Reshaping a minibinder against a DUF4158 protein

The target, a DUF4158 domain-containing protein from Pseudomonadaceae: MASLERTAYPTLSKTYSKAELQRDFSFSDDEIKWVRSKSKAPFHLNLAVLLKTFQVLRYFPDITDVPDQLVAFIRGELGQRSKVKFAEYKWFQQYRHMNAIRARLGVTAFYGSDAIEVAERHAKEMSFVLDQRADIINSVIEELICQDYELPAYSTLNDLAERIHTESQEAIFNLVVTRTSIEVIHKLRM

The starting binder, 66 residues long: MKLSSSEKSLLKILVKSIFNKAMDLLFAQYEETSGSDEDDEIEEEYGKQADRIRKIYDPVMEEIRQ

Backbone model:
């Protein structure tokens, strides 16, 4: 929890100004048409909230955790009445909506893709030049976003960075020990 | 021997990746079968299959956490 707040892992604000809502969460006509074409009417709000939060977060939040202010703004952007609420997703329907969003945005899912290899390779490279786990995590986040991957849960990134950091420290220690031993042997021959 | 924290983390990633690949295969079959994303009968049938896959996955994830 505390280490999350020291990283650049994206999160939603608790509240937004009117300017922030307009800048970050407004809909184009094309986005509204897409939402209506890709979902049944009771789920337009669900899909729209997932789309706009994913654009900012690069992962899908639980839509029930999205601040009411933000949901109300998106509802208004869809031209919906204030009484409209989220419909209850079945899991496969939600899965299909998430896939549709990833496809629209050109984003590859984290699990079942090359994203884990990309994250591990990048974390390893950065572990030799960055001292702090939070900095390694931030670098991995930037690399995953740059290569058009979905972000995993923060805990996944934290666990990966901890493992890679430990492995790199062990590798550096072993290299130092080996080089020192070679230098001692070299001196004994003189 | 008991799994380390690092080994549990790697295993969680593997299991989630296998689950997502299984779901992608089911989704591909759904796409070939459905003429429209709004076919309720086909969606419900594939939804039941998706739920069965999840029922396999969830206990495995819970076991890893222990």
């Amino acid at each position: 929890m505390a280490s999350l707040e020291r990283t650049a892992y994206p999160t939603l604000s608790k509240t937004y100004s009117k300017a922030e809502l307009q800048r970050d969460f407004s809909f184009s006509d094309d986005e509204i048409k897409w939402v209506r074409s890709k979902s049944k009417a009771p789920f337009h709000l669900n899909l729209a909230v997932l789309l706009k939060t994913f654009q900012v977060l690069r992962y899908f939040p639980d839509i029930t955790d999205v601040p009411d202010q933000l949901v109300a703004f998106i509802r208004g952007e869809l031209g919906q009445r204030s009484k409209v609420k989220f419909a209850e997703y079945k899991w496969f329907q939600q899965y299909r909506h998430m896939n549709a969003i990833r496809a629209r945005l050109g984003v590859t899912a984290f699990y079942g893709s090359d994203a884990i290899e990309v994250a591990e390779r990048h974390a390893k490279e950065m572990s030799f030049v960055l001292d702090q786990r939070a900095d390694i995590i931030n670098s991995v986040i930037e690399e995953l976003i740059c290569q058009d991957y979905e972000l995993p849960a923060y805990s996944t990134l934290n666990d990966l960075a901890e493992r890679i950091h430990t492995e790199s420290q062990e590798a550096i220690f072993n290299l130092v020990v080996t080089r020192t031993s070679i230098e001692v042997i070299h001196k004994l021959r003189m | 021997m008991k799994l380390s924290s690092s080994e549990k983390s790697l295993l969680k990633i593997l299991v989630k990746s296998i689950f997502n690949k299984a779901m992608d295969l089911l989704f591909a079959q759904y796409e070939e079968t459905s003429g429209s994303d709004e076919d309720d009968e086909i969606e419900e049938e594939y939804g039941k299959q998706a739920d069965r896959i999840r029922k396999i996955y969830d206990p495995v994830m819970e076991e890893i956490r222990q």

The binder meets the target with two helices and the loop between them. The site includes the target's aromatic W91, F92, Y95 and Y111, its positively charged K40, R96 and R163, and the nearby G112 and I116. All structures and binding effects here come from computer prediction, not from the lab. Each trial mutates the running best, initially the starting binder.

The first trial changes L to G at position 26 and E to Y at position 38. L26, in the first helix, grazes target F92, and loop residue E38 rests against target K40. Is predicted binding up, down or flat? Down, sharply. Y38 contacts the target's S39, K40 and R96, but G26 makes no steady contact, and binder E43 loses its salt bridge to K40. That loss could be responsible, as could glycine's tendency to loosen a helix.

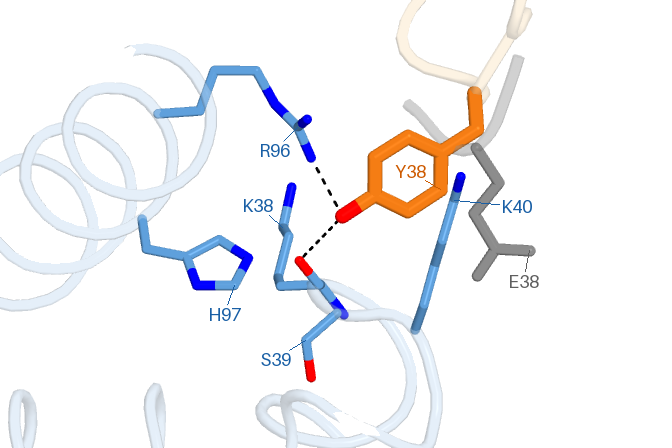
E to Y at position 38 near target S39, K40 and R96, with the old side chain gray, the new one orange and target residues blue. Each close-up shows one of several predicted models, with close polar atoms joined by dashes; the discussion ignores those that don't recur across predictions.

Next come L to M at position 10 and Y to F at position 46. L10 lies against target R163, and Y46, in the second helix, against target F92. Is modelled binding stronger or weaker? Neither; it is about equal. Both replacements keep their partners, which suggests that the hydroxyl of Y46 is dispensable.

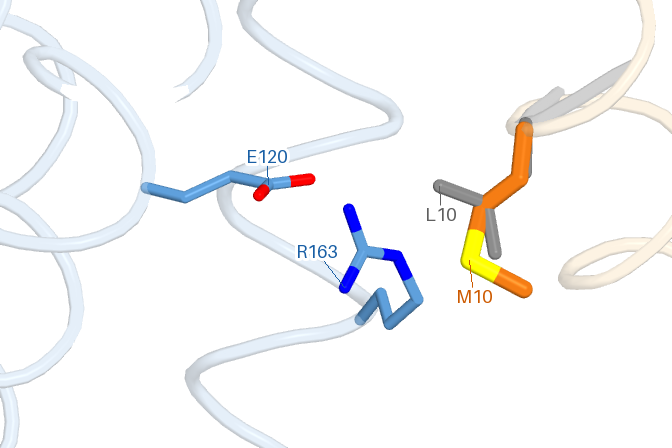
L to M at position 10, with target E120 and R163.

Now K goes to Q at position 16 and F to L at position 27, both in the first helix. K16 touches target Y111, and F27 touches target Y95 and R96. Does this weaken or strengthen predicted binding? It strengthens it, and this becomes the running best. Q16 stays on Y111, while L27 keeps both partners and adds target N99. Binder N20 trades a hydrogen bond to the Y111 backbone for one between its own backbone and Y95. The smaller leucine may let the helix settle differently, though either mutation could supply the gain.

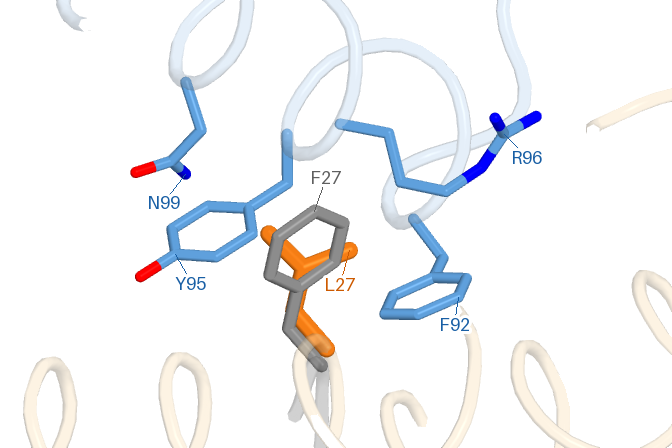
F to L at position 27, with target F92, Y95, R96 and N99.

Then I becomes V at position 13 and E becomes K at position 43. I13 nestles against the target's Y111, I116 and T156, and E43 forms salt bridges with target K40 and R96. Does this compromise modelled binding relative to the running best? Yes, severely. V13 no longer reaches T156, and K43 gives up the salt bridges and puts a positive charge beside K40. Repulsion is the likelier explanation.

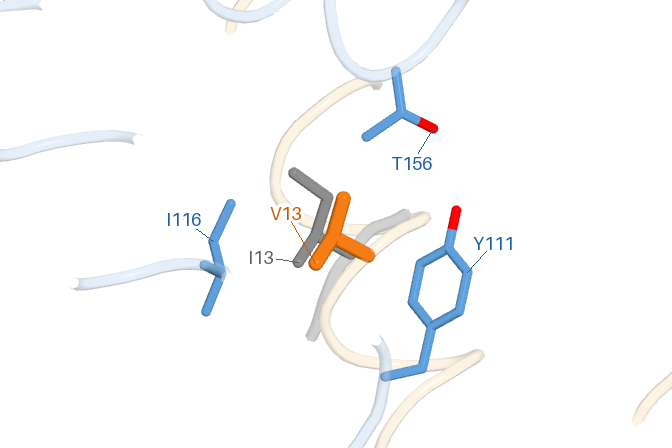
I to V at position 13, with target Y111, I116 and T156.

The next trial takes N to F at position 20 and Y to V at position 30. N20 contacts target Y95 and Y111, and Y30 lies on target F92 and R96. Would you expect this to help the binder engage? No, it is predicted to hinder engagement. F20 sits among the target's W91, Y95 and Y111, but the backbone hydrogen bond goes, as does binder S17's bond to target G112. V30 retains only F92. New polar contacts elsewhere apparently fail to compensate.

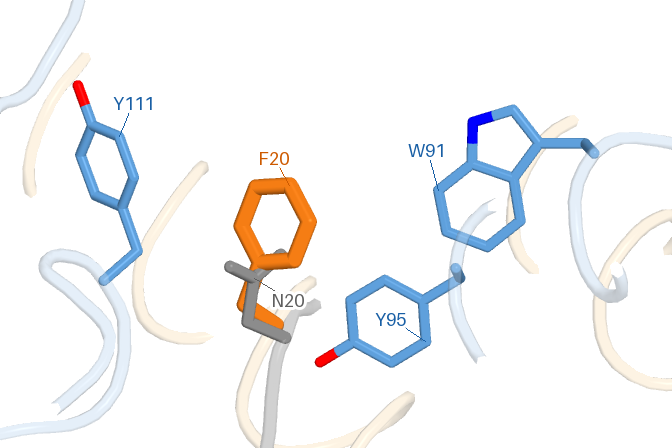
N to F at position 20, with target W91, Y95 and Y111.

Consider K to F at position 21 and R to E at position 54. K21 hydrogen-bonds to the backbone of target G112, and R54, in the second helix, leans on target W91. Is predicted recognition of the target compromised? Yes, badly. F21 finds no stable partner, and E54 only skims W91. Phenylalanine's side chain cannot donate a hydrogen bond, and glutamate lacks arginine's favorable attraction to an aromatic face, so both may contribute.

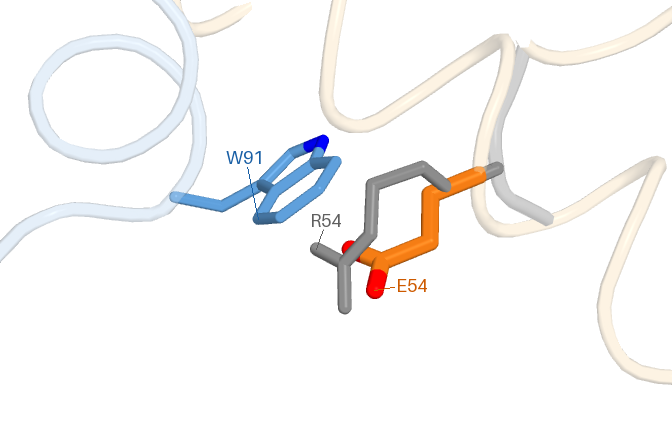
R to E at position 54, with target W91.

Next are M to L at position 23 and D to E at position 37. M23 sits against target W91 and Y95, and in the running best, loop residue D37 forms a salt bridge with target R96. Is computed binding up, down or flat? Down. L23 keeps both aromatic neighbors, but E37 has no lasting contact. The longer acid may be poorly placed, or branched leucine may fit less well than flexible methionine.

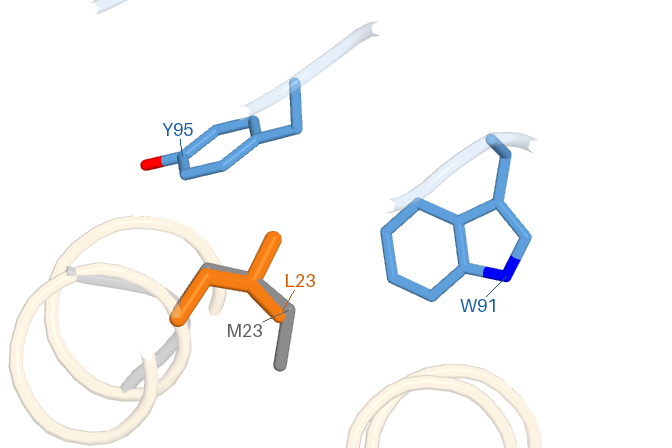
M to L at position 23, with target W91 and Y95.

Now K becomes N at position 21 and E becomes Y at position 43. The old residues hold the target's G112 backbone and its K40 and R96 charges, respectively. Stronger or weaker, in the prediction? Much weaker. N21 hardly reaches G112. Y43 lies against the target's F92, Q93 and R96 and hydrogen-bonds to the Q93 backbone, but the salt bridges are gone. Added bulk seems a poor substitute for complementary charge, though the shorter N21 may share the blame.

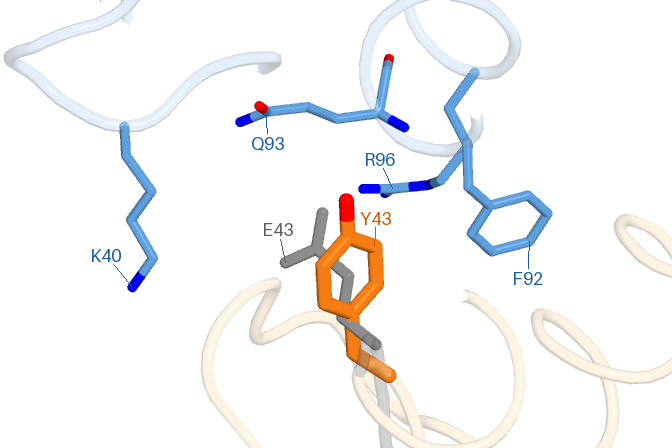
E to Y at position 43, with target K40, F92, Q93 and R96.

Another trial pairs D to H at position 24 with Y to R at position 46. D24 hydrogen-bonds to target Y95, and Y46 contacts target F92. Does this weaken or strengthen modelled binding? It weakens it greatly. H24 bonds to Y95 through its backbone instead, and R46 still touches F92. The contacts explain little here, though both mutations make the binder more positive near a positively charged part of the target.

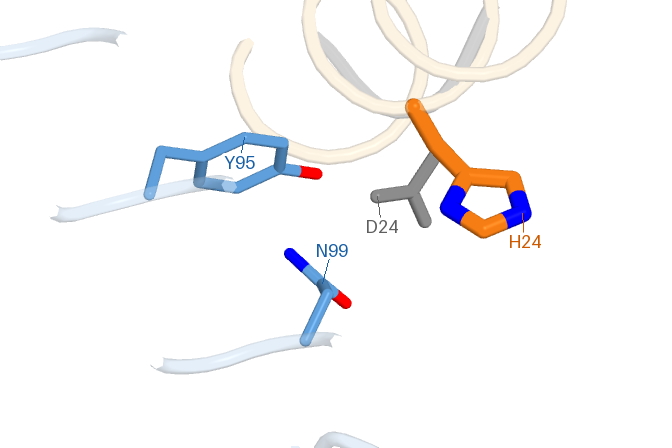
D to H at position 24, with target Y95 and N99.

Then come N to L at position 20 and R to Y at position 54. N20 adjoins target Y95 and Y111, while R54 rests on target W91. Does this compromise predicted binding? Yes, heavily. L20 keeps the backbone hydrogen bond and lies against both tyrosines, whereas Y54 loses hold of W91. That makes position 54 the more visible suspect, without clearing the hydrophobic residue at 20.

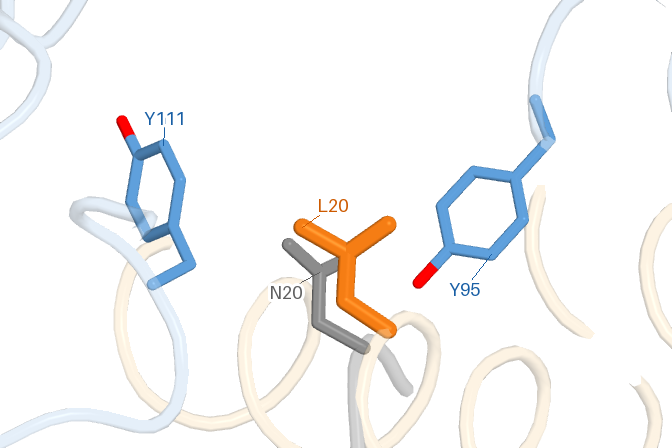
N to L at position 20, with target Y95 and Y111.

Now L goes to I at position 10 and I to L at position 13. In the running best, L10 just brushes target E120 and R163, and I13 touches the target's Y111, I116 and T156. Would you expect this to help? Yes, the model says it should, and this becomes the running best. I10 settles against R163, and binder S9 gains a hydrogen bond to that arginine. L13 keeps only I116, so losing T156, as V13 also does, need not be harmful. Together the mutations may seat this end of the helix better.

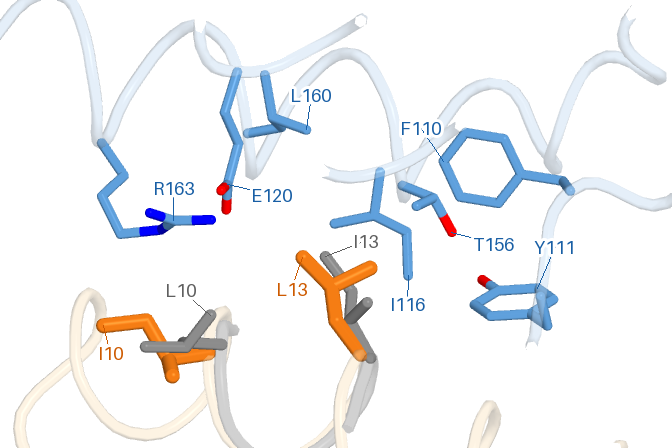
L to I at position 10 and I to L at position 13, with target residues including Y111, I116, T156 and R163.

Next, S becomes A at position 6 and E becomes Q at position 38. S6 touches target R163, and E38 touches target K40. Is modelled recognition compromised? No, it is essentially unaffected. A6 still meets R163, while Q38 only grazes target K40 and R96. Neither the hydroxyl nor this loop charge appears essential.

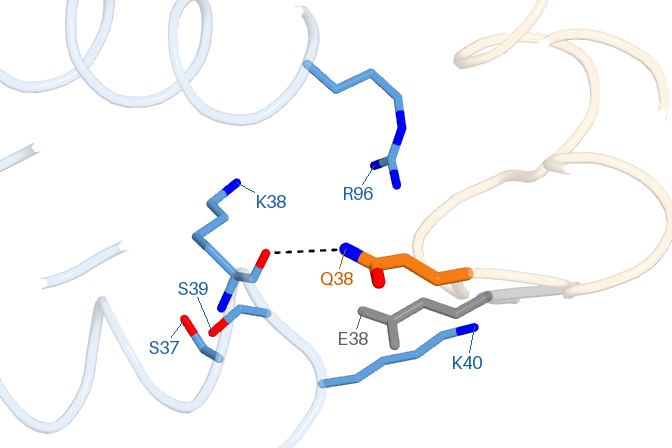
E to Q at position 38, with target S37, K38, S39, K40 and R96.

The following trial combines S to Q at position 9 with E to Q at position 38. S9 hydrogen-bonds to target R163, and E38 sits by target K40. Is predicted binding up, down or flat? Flat. Q9 gives up the bond and rests on target D159, and Q38 makes only light contact. The S9 bond therefore looks replaceable, and may not account for the previous gain.

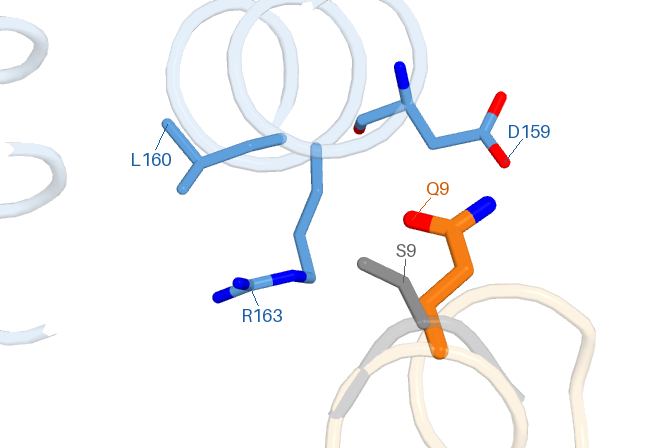
S to Q at position 9, with target D159, L160 and R163.

Now N to Q at position 20 accompanies E to Q at position 38. N20 touches target Y95 and Y111, and E38 touches target K40. Is computed binding stronger or weaker? Neither, really. Q20 keeps those contacts and adds a side-chain hydrogen bond to Y95, while Q38 again sits loosely. An amide seems comfortable at position 20, although the extra bond brings no evident benefit.

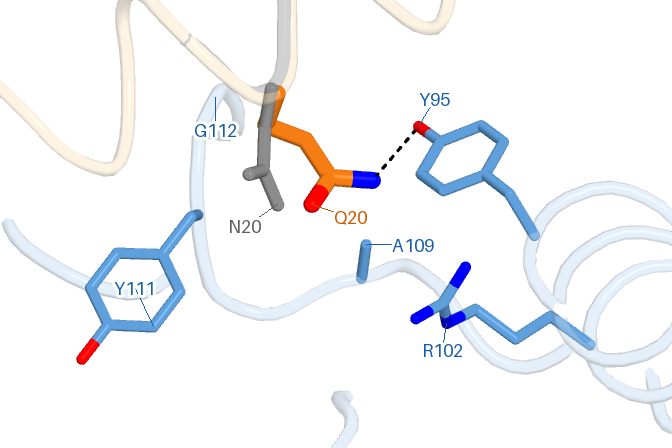
N to Q at position 20, with target residues including Y95, Y111 and G112.

Take K to I at position 21 and Y to H at position 46. K21 bonds to the target's G112 backbone, and Y46 lies on target F92. Does this weaken or strengthen predicted binding? It weakens it. I21 touches G112 without the hydrogen bond, which every replacement tried here loses. H46 stays on F92, but its smaller, more polar ring may suit that surface less well.

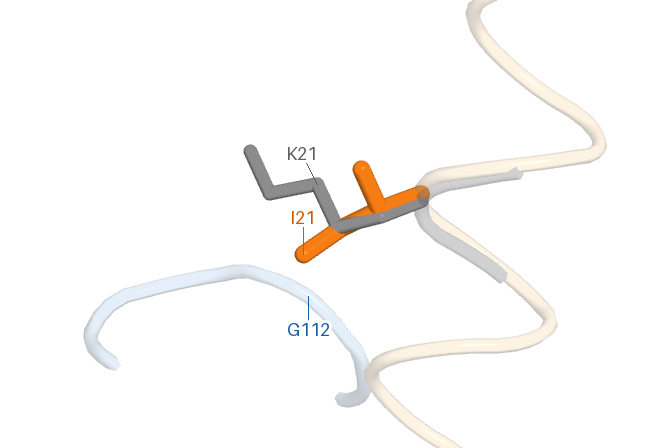
K to I at position 21, with target G112.

Then Y to H at position 46 is paired with R to K at position 54. The old residues lie on target F92 and W91, respectively. Does this compromise modelled binding? Yes, it does. Both contacts persist, so they leave the decline unexplained. Histidine is common to this trial and the previous one, but lysine also lacks arginine's flat, stackable tip.

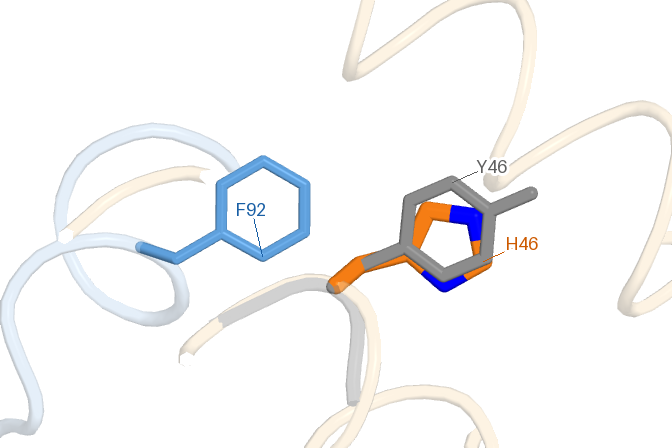
Y to H at position 46, with target F92.

The overall best carries L to I at position 10, I to L at 13, K to Q at 16 and F to L at 27. Its predicted binding is far better than the start's, with a confidently modelled interface.

Its sequence: MKLSSSEKSILKLLVQSIFNKAMDLLLAQYEETSGSDEDDEIEEEYGKQADRIRKIYDPVMEEIRQ

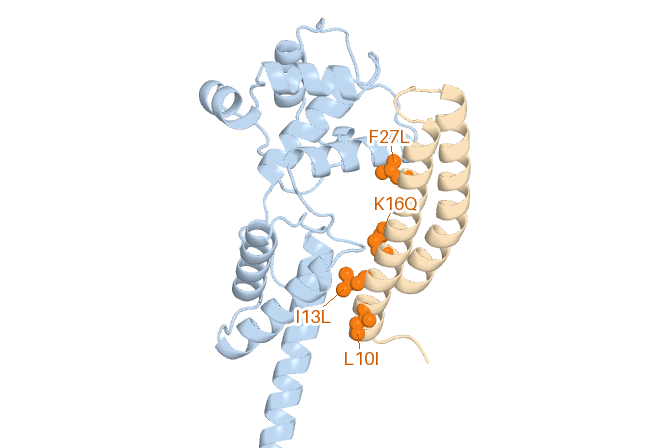
The final complex, with the target pale blue, the binder pale orange and the side chains that differ from the start as orange spheres.

So what does this target want? Since mutations come in pairs, the lessons for single positions are inferences. The predictions favor aliphatic side chains at binder positions 10, 13 and 27, against target R163, I116 and Y95 respectively, with glutamine at 16 beside target Y111. Around the target's W91 and F92, they favor keeping M23, L26, Y30 and R54, with tyrosine or phenylalanine at 46.

On the polar side, they favor an amide at 20, K21 reaching the target's G112 backbone, D24 bonding to target Y95, and the acidic D37, D40 and E43 near target K40 and R96. Positions 6, 9 and 38 tolerate the mild substitutions tried. The predictions argue against positive charge at 43 or 46, glycine at 26, and trading the polar residues at 20, 21, 43 or 54 for hydrophobic bulk.